Target, a DUF465 domain-containing protein from Oecophyllibacter saccharovorans: MTDEKALRHLASELSTLSKDFNHLRNKALEEHHAERTPQAGAFEVESETLDEAINQLEQIENERKAGPLSAESEKKVTLLHKLVTDMKGKLPVDRK

Starting binder, a nanobody numbered sequentially along its chain: QVQLVESGGGLVQAGGSLRLSCAASGLTISNFAMGWFRQAPGKEREFVAAINYIDGTEYADSVKGRFTISRDNSKNTQYLQMNSLKPEDTAVYYCAASKRFRVSSIDKANYWGQGTQVTVSS

Folding the sequences together gives this model.
């Protein structure tokens, strides 16, 4: 059963990823305006996905404060861990 | 190459049931939000049901309690179980996939199937 500490750790991972992808999105937009790259909208899907995931985790955290998570919510926690792994794999290694 | 192929449509009497399938190739459905849309003659394509990135489900008000979306990741297939069918459910039903967290509107879909006809007779 997922406890509050485990949920806070997951929230920290999502928040870190959200900051990383928001930074990448903003940097790409600055480079587009300076005509250094033609790719507008880079990382927007990733940023939006992480915002949705953070919102969903807030609801799960609220449920946990009121009692044990439902089976459905435990499955959602498992899927949010998968999302963290997938998003880490989408972080660019370098910019050559 | 991404393909979404719907099946399971047909003619059914009002009150009856159908189960639609959408088999995917060229993408892994567990990495996508999936959905069903429909289009009746002379009408715009409309949202029916979606299953989001973390298996949360969403339904149009007109189908809540009658339709159930699900997916089987091992078969790379999503399903729409349609119970208590009404003549107003008559439409072409389309499978949709999205790279976004959820696909509850047409503009969020990245991939579409060819559609399967569902006809509900009174």

The site is helical. One stretch of the target, from Val45 to Gln56, presents the acidic Glu46, Glu48 and Glu52 alongside Thr49 and Ala53. Another, from Lys76 to Lys90, offers hydrophobic Leu79, Leu80 and Leu83 beside Lys82 and Asp86. The starting nanobody meets the first mainly with CDR3 and the second with CDR1 and CDR2. All structures here are modeled, so every effect on binding is a prediction and none is a measurement.

## Round 1: position 54

Changing isoleucine 54 to phenylalanine gives a predicted loss. In CDR2, Ile54 packs against the target's Gln56, Lys76, Leu79 and Leu80, whereas the variant has no reliable placement. Both side chains are hydrophobic, so the larger, flat ring may simply be the wrong shape.

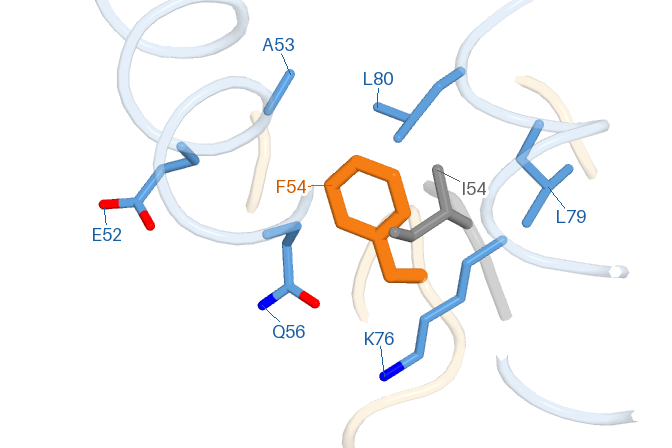
Isoleucine 54 to phenylalanine near target Gln56, Lys76, Leu79 and Leu80, with the old side chain gray, the new one orange and target residues blue. The close-ups each come from a single predicted structure, whose polar contacts are dashed; the text goes by what most predictions agree on, which may be fewer bonds.

## Round 2: positions 31 and 101

Asparagine 31 to aspartate, paired with phenylalanine 101 to proline, brings a predicted loss. Asn31 in CDR1 hydrogen-bonds to the target's Lys82, and Phe101 in CDR3 rests on its Thr49, Glu52, Ala53 and Gln56. The variant's pose is uncertain. Proline removes the ring and constrains the backbone, while aspartate adds a charge, and their effects cannot be separated.

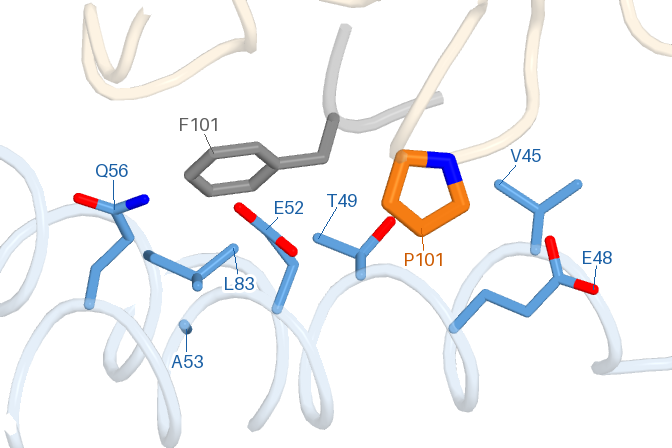
Phenylalanine 101 to proline, with target Thr49, Glu52, Ala53 and Gln56.

## Round 3: position 102

A predicted loss follows from arginine 102 to tyrosine. Arg102 in CDR3 forms a salt bridge with the target's Glu52, and with tyrosine no dependable pose emerges. A neutral ring cannot replace that charge pairing, which probably helps locate the loop.

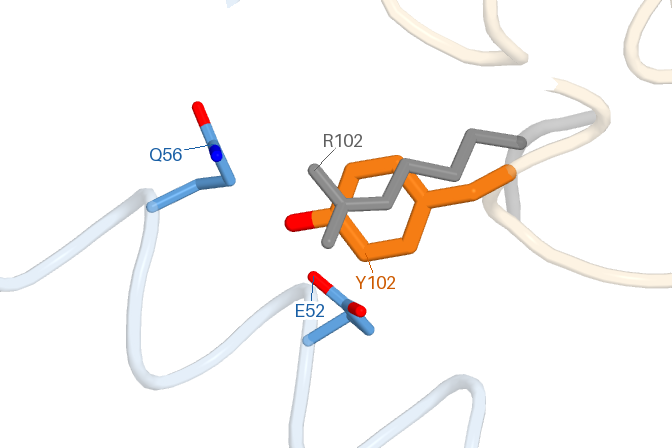
Arginine 102 to tyrosine, laid onto the parent's pose, with target Glu52 and Gln56.

## Round 4: position 101

Phenylalanine 101 to alanine, made alone, yields a predicted loss. A methyl group cannot cover the target surface that the ring spans from Thr49 to Gln56, and the model no longer settles on a binding position. The ring appears to be an anchor.

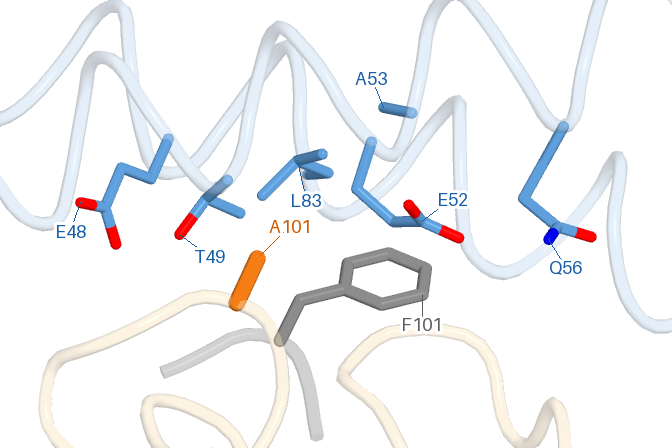
Phenylalanine 101 to alanine, with target Thr49, Glu52, Ala53, Gln56 and Leu83.

## Round 5: position 31

With asparagine 31 to histidine, the result is a predicted loss. Asn31 hydrogen-bonds to the target's Lys82, but the histidine variant cannot be placed with confidence. Histidine can also form hydrogen bonds, so its bulk or geometry may be the obstacle.

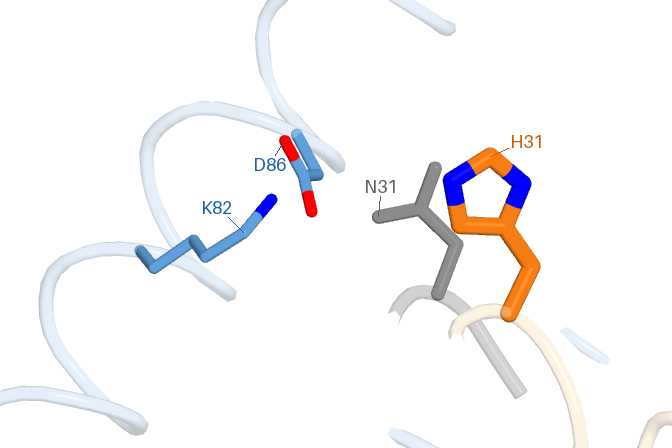
Asparagine 31 to histidine, with target Lys82 and Asp86.

## Round 6: position 100

Arginine 100 to glycine produces a predicted gain and enters the parent sequence. Arg100 in CDR3 forms a salt bridge with the target's Glu48, while Gly100 only grazes its Val45 and Thr49. Those contacts do not explain the gain. Removing a long side chain may let the loop settle better, and the neighboring Phe101 now also reaches the target's Leu83.

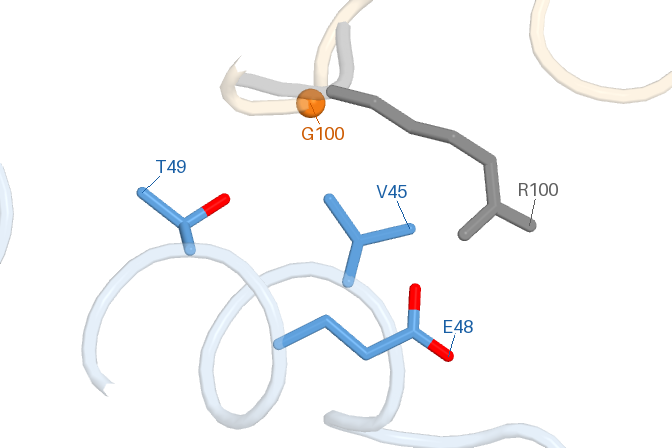
Arginine 100 to glycine, with target Val45, Glu48 and Thr49.

## Round 7: position 55

Aspartate 55 to asparagine causes a large predicted loss. In the current parent, this CDR2 aspartate lies against the target's Leu79 and forms a salt bridge with its Lys75. The variant's placement is unresolved. Asparagine keeps nearly the same shape, which points to the negative charge as the useful feature.

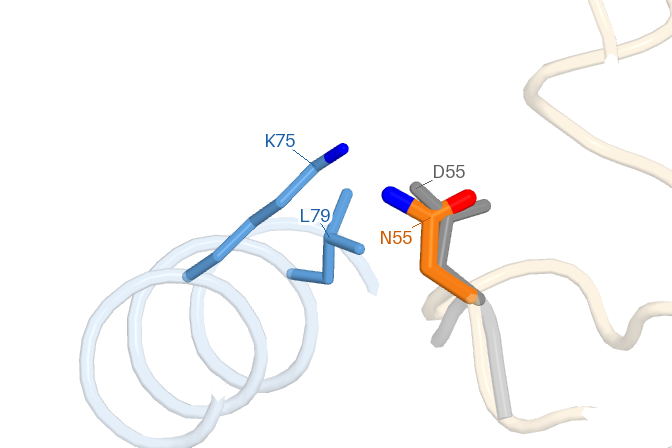
Aspartate 55 to asparagine, laid onto the parent's pose, with target Lys75 and Leu79.

## Round 8: position 101

For phenylalanine 101 to serine, the predicted loss is large. The ring bridges both stretches of the target, from Thr49 and Ala53 across to Leu83, and with serine there is no convincing pose. As with alanine, the likely cause is the missing hydrophobic bulk.

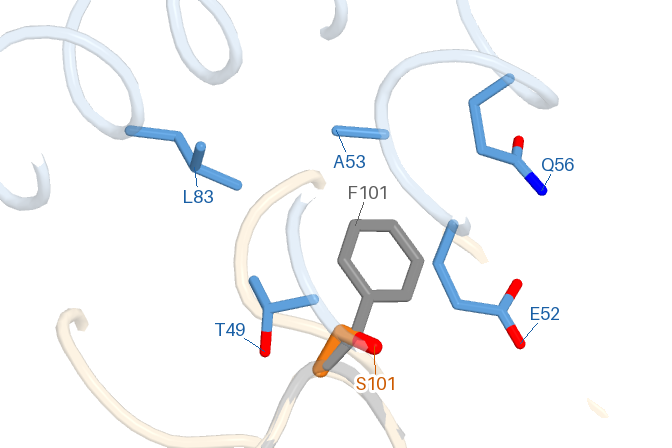
Phenylalanine 101 to serine, laid onto the parent's pose, with target Thr49, Glu52, Ala53, Gln56 and Leu83.

## Round 9: positions 53 and 100

Tyrosine 53 to tryptophan and glycine 100 to serine together give a large predicted loss. Tyr53 in CDR2 packs against the target's Leu83 and hydrogen-bonds to its Asp86, while Gly100 brushes its Val45 and Thr49. The variant finds no clear seat. Both substitutions add bulk and tryptophan lacks the hydroxyl, so either could be responsible.

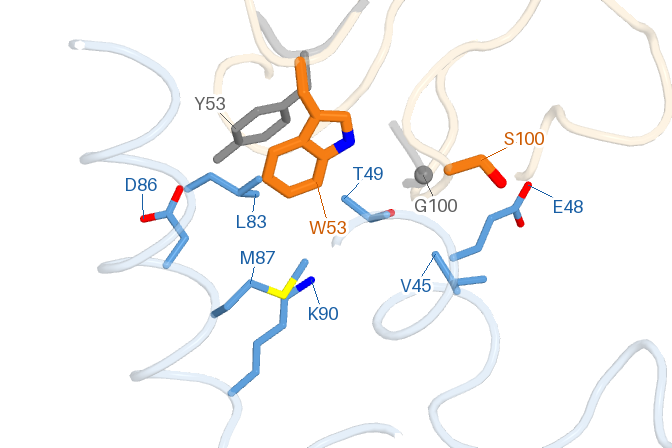
Tyrosine 53 to tryptophan and glycine 100 to serine, with target Val45, Thr49, Leu83 and Asp86.

## Round 10: positions 53 and 56

A large predicted loss comes with tyrosine 53 to phenylalanine plus glycine 56 to asparagine. Phenylalanine keeps a ring but lacks the hydroxyl suited to the target's Asp86. The binder's Gly56 only skims the target's Lys76, though its flexibility may matter to CDR2. The resulting pose is too uncertain to favor either explanation.

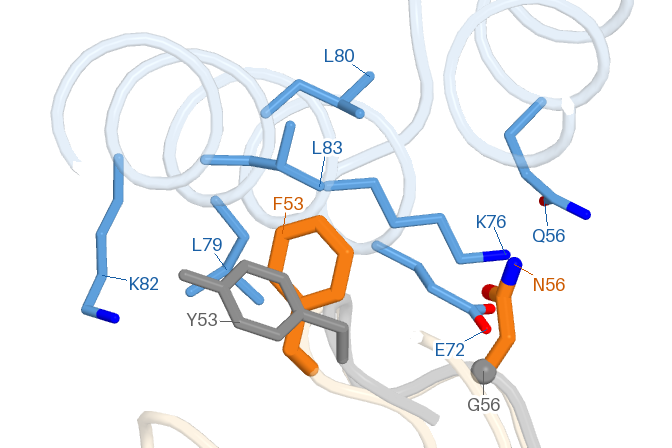
Tyrosine 53 to phenylalanine and glycine 56 to asparagine, laid onto the parent's pose, with target Lys76, Leu79 and Leu83.

## Round 11: positions 53 and 102

Combining tyrosine 53 to leucine with arginine 102 to isoleucine leads to a large predicted loss. These nonpolar side chains can supply neither the hydrogen bond to the target's Asp86 nor the salt bridge to its Glu52, and no trustworthy complex is modeled. The result fits the earlier loss at 102, so it says little about Tyr53 alone.

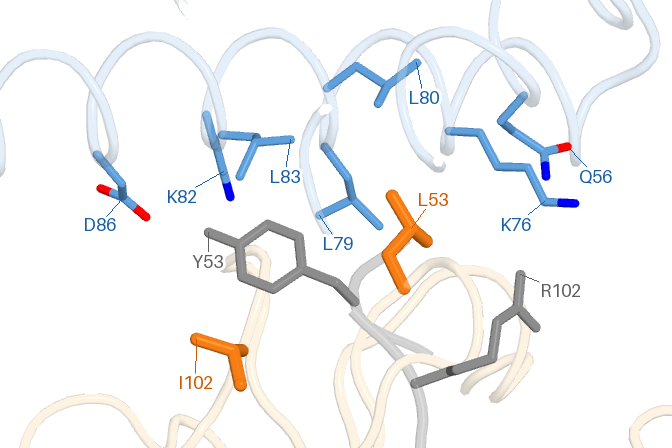
Tyrosine 53 to leucine and arginine 102 to isoleucine, with target Gln56, Leu83 and Asp86.

## Round 12: positions 99 and 110

Lysine 99 to arginine with asparagine 110 to histidine gives a predicted gain, and both CDR3 substitutions are carried forward. Lys99 has only glancing contact with the target's Val45, whereas Arg99 packs against it. His110 lightly touches the same valine, where Asn110 has no stable target contact. Better coverage of this hydrophobic side chain may explain the gain, though the credit belongs to the pair.

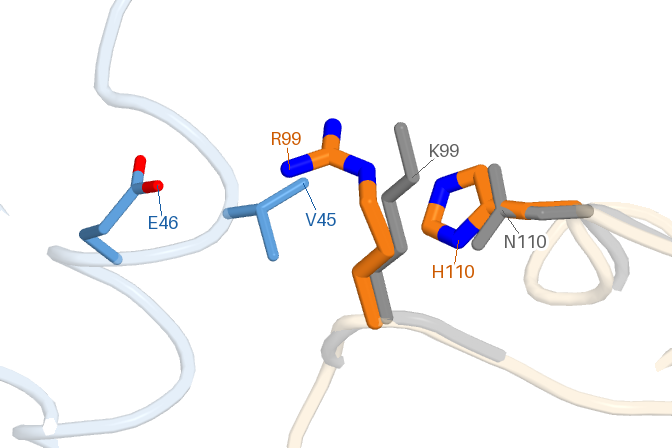
Lysine 99 to arginine and asparagine 110 to histidine, with target Val45 and Glu46.

## Round 13: position 100

Returning glycine 100 to arginine results in a large predicted loss. Where glycine makes little contact, Arg100 packs against the target's Val45 and regains the salt bridge to its Glu48. Elsewhere, however, Arg99 loses its packing on the target's Val45, the Phe101 backbone loses a hydrogen bond to its Thr49, and Lys108 loses a salt bridge to its Glu48. Arg100 seems to compete with its own neighbors, which suggests why glycine suits this position.

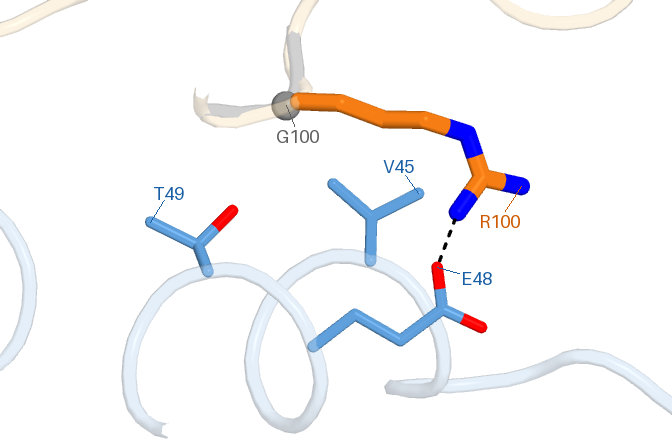
Glycine 100 to arginine, with target Val45, Glu48 and Thr49.

## Round 14: position 54

Isoleucine 54 to histidine incurs a large predicted loss. A polar ring replaces the branched hydrocarbon that sits against the target's Leu79 and Leu80, and the binding position becomes indeterminate. Taken with the phenylalanine result, this suggests a spot that prefers an aliphatic shape to a ring.

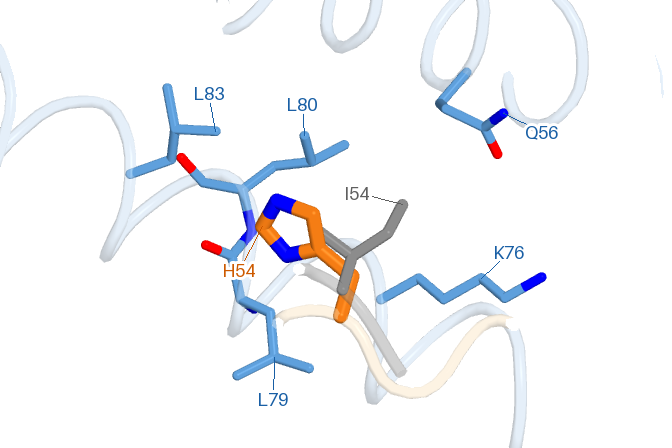
Isoleucine 54 to histidine, laid onto the parent's pose, with target Gln56, Lys76, Leu79 and Leu80.

## Round 15: position 31

From asparagine 31 to serine comes a predicted gain, and Ser31 joins the parent sequence. It keeps the hydrogen bond to the target's Lys82 and adds one to its Asp86. A small hydroxyl that both donates and accepts plausibly suits these oppositely charged partners. Meanwhile, packing on the target's Val45 passes from the binder's Arg99 to His110.

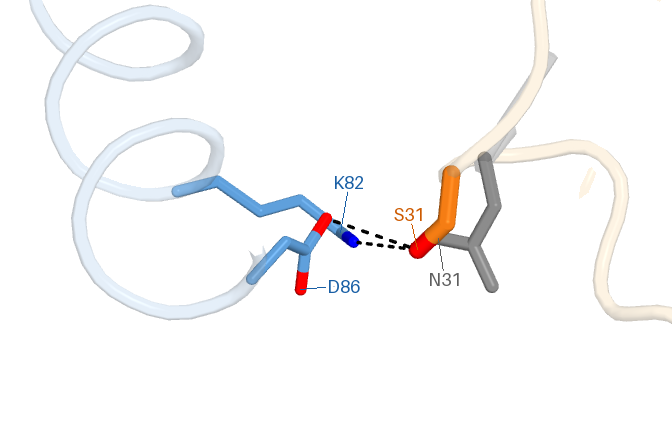
Asparagine 31 to serine, with target Lys82 and Asp86.

## Round 16: position 31

Substituting serine 31 to valine gives a large predicted loss. Valine's side chain cannot hydrogen-bond to the target's Lys82 or Asp86, and the variant lacks a well-defined pose. Alongside the histidine result, this suggests the position needs to be both compact and polar.

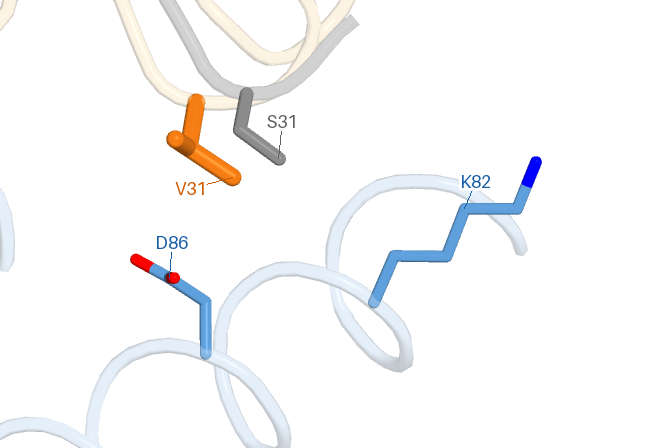
Serine 31 to valine, with target Lys82 and Asp86.

## Round 17: position 58

The outcome of glutamate 58 to asparagine is a large predicted loss. Neither residue at this CDR2 position holds a stable contact with the target, yet His110 loses its packing on the target's Val45. Direct contacts do not account for this, and an indirect effect on loop shape or charge balance is only a possibility.

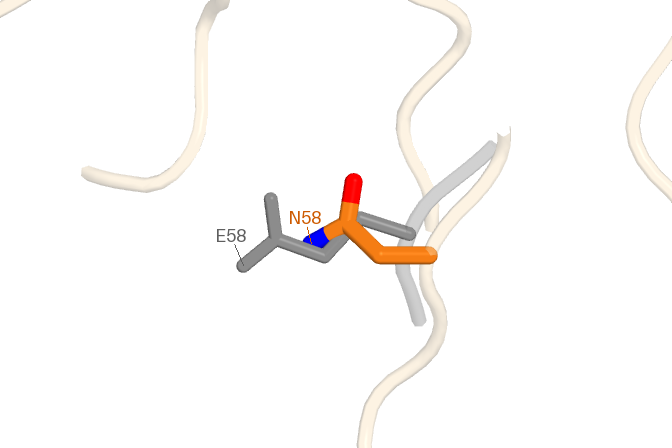
Glutamate 58 to asparagine, with no target residue near enough to be drawn.

## Round 18: position 99

Arginine 99 to tyrosine shows a large predicted loss. Arg99 now makes only light contact with the target's Val45, Glu46, Thr49 and Lys90, but the tyrosine variant has no credible placement. Lysine and arginine are both flexible and positive, which may suit this acidic neighborhood better than a rigid, neutral ring.

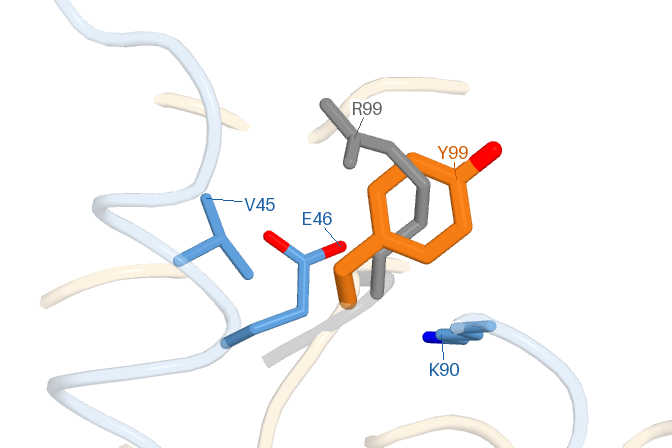
Arginine 99 to tyrosine, laid onto the parent's pose, with target Val45, Glu46 and Lys90.

## The resulting design

The best design is the parent sequence from round 15, carrying Ser31, Arg99, Gly100 and His110. It shows a large predicted gain over the start, with a confidently modeled interface.

Final sequence: QVQLVESGGGLVQAGGSLRLSCAASGLTISSFAMGWFRQAPGKEREFVAAINYIDGTEYADSVKGRFTISRDNSKNTQYLQMNSLKPEDTAVYYCAASRGFRVSSIDKAHYWGQGTQVTVSS

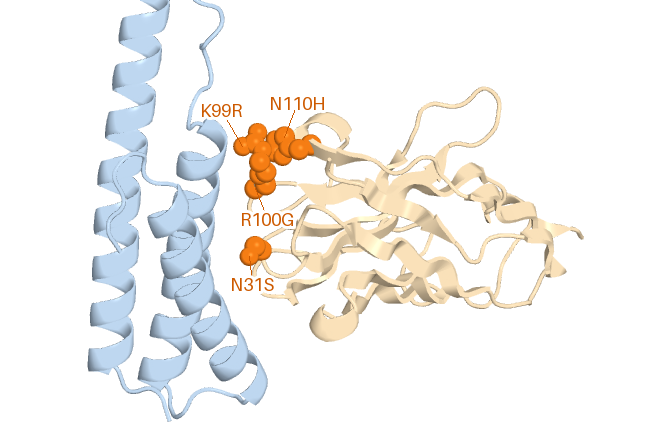
The whole final complex, with the target pale blue, the binder pale orange and side chains that differ from the start as orange spheres.

## What the target favors

The predictions favor a hydrophobic core. The binder's Phe101 covers the target's Thr49, Glu52, Ala53, Gln56 and Leu83, with its backbone hydrogen-bonded to Thr49, while aliphatic Ile54 fits against the target's Leu79 and Leu80. Tyr53 packs on the target's Leu83 and hydrogen-bonds to its Asp86, though it is never varied alone.

Around that core, the models prefer a small hydroxyl at binder position 31 for the target's Lys82 and Asp86, and positive side chains at 102 and 108 for its Glu52 and Glu48, with Lys108 itself untested. Glycine at 100 appears to leave room for neighboring contacts, and His110 covers the target's Val45. An acid at 55 is favored, although its salt bridge to the target's Lys75 is absent from the final model. Glu58 and a positive residue at 99 are worth keeping despite little direct contact.

The predictions argue against small side chains at binder position 101, rings at 54, bulky or nonpolar residues at 31, and tyrosine at 99 or 102. They also disfavor arginine at 100, whose salt bridge appears to cost more elsewhere in the loop than it contributes.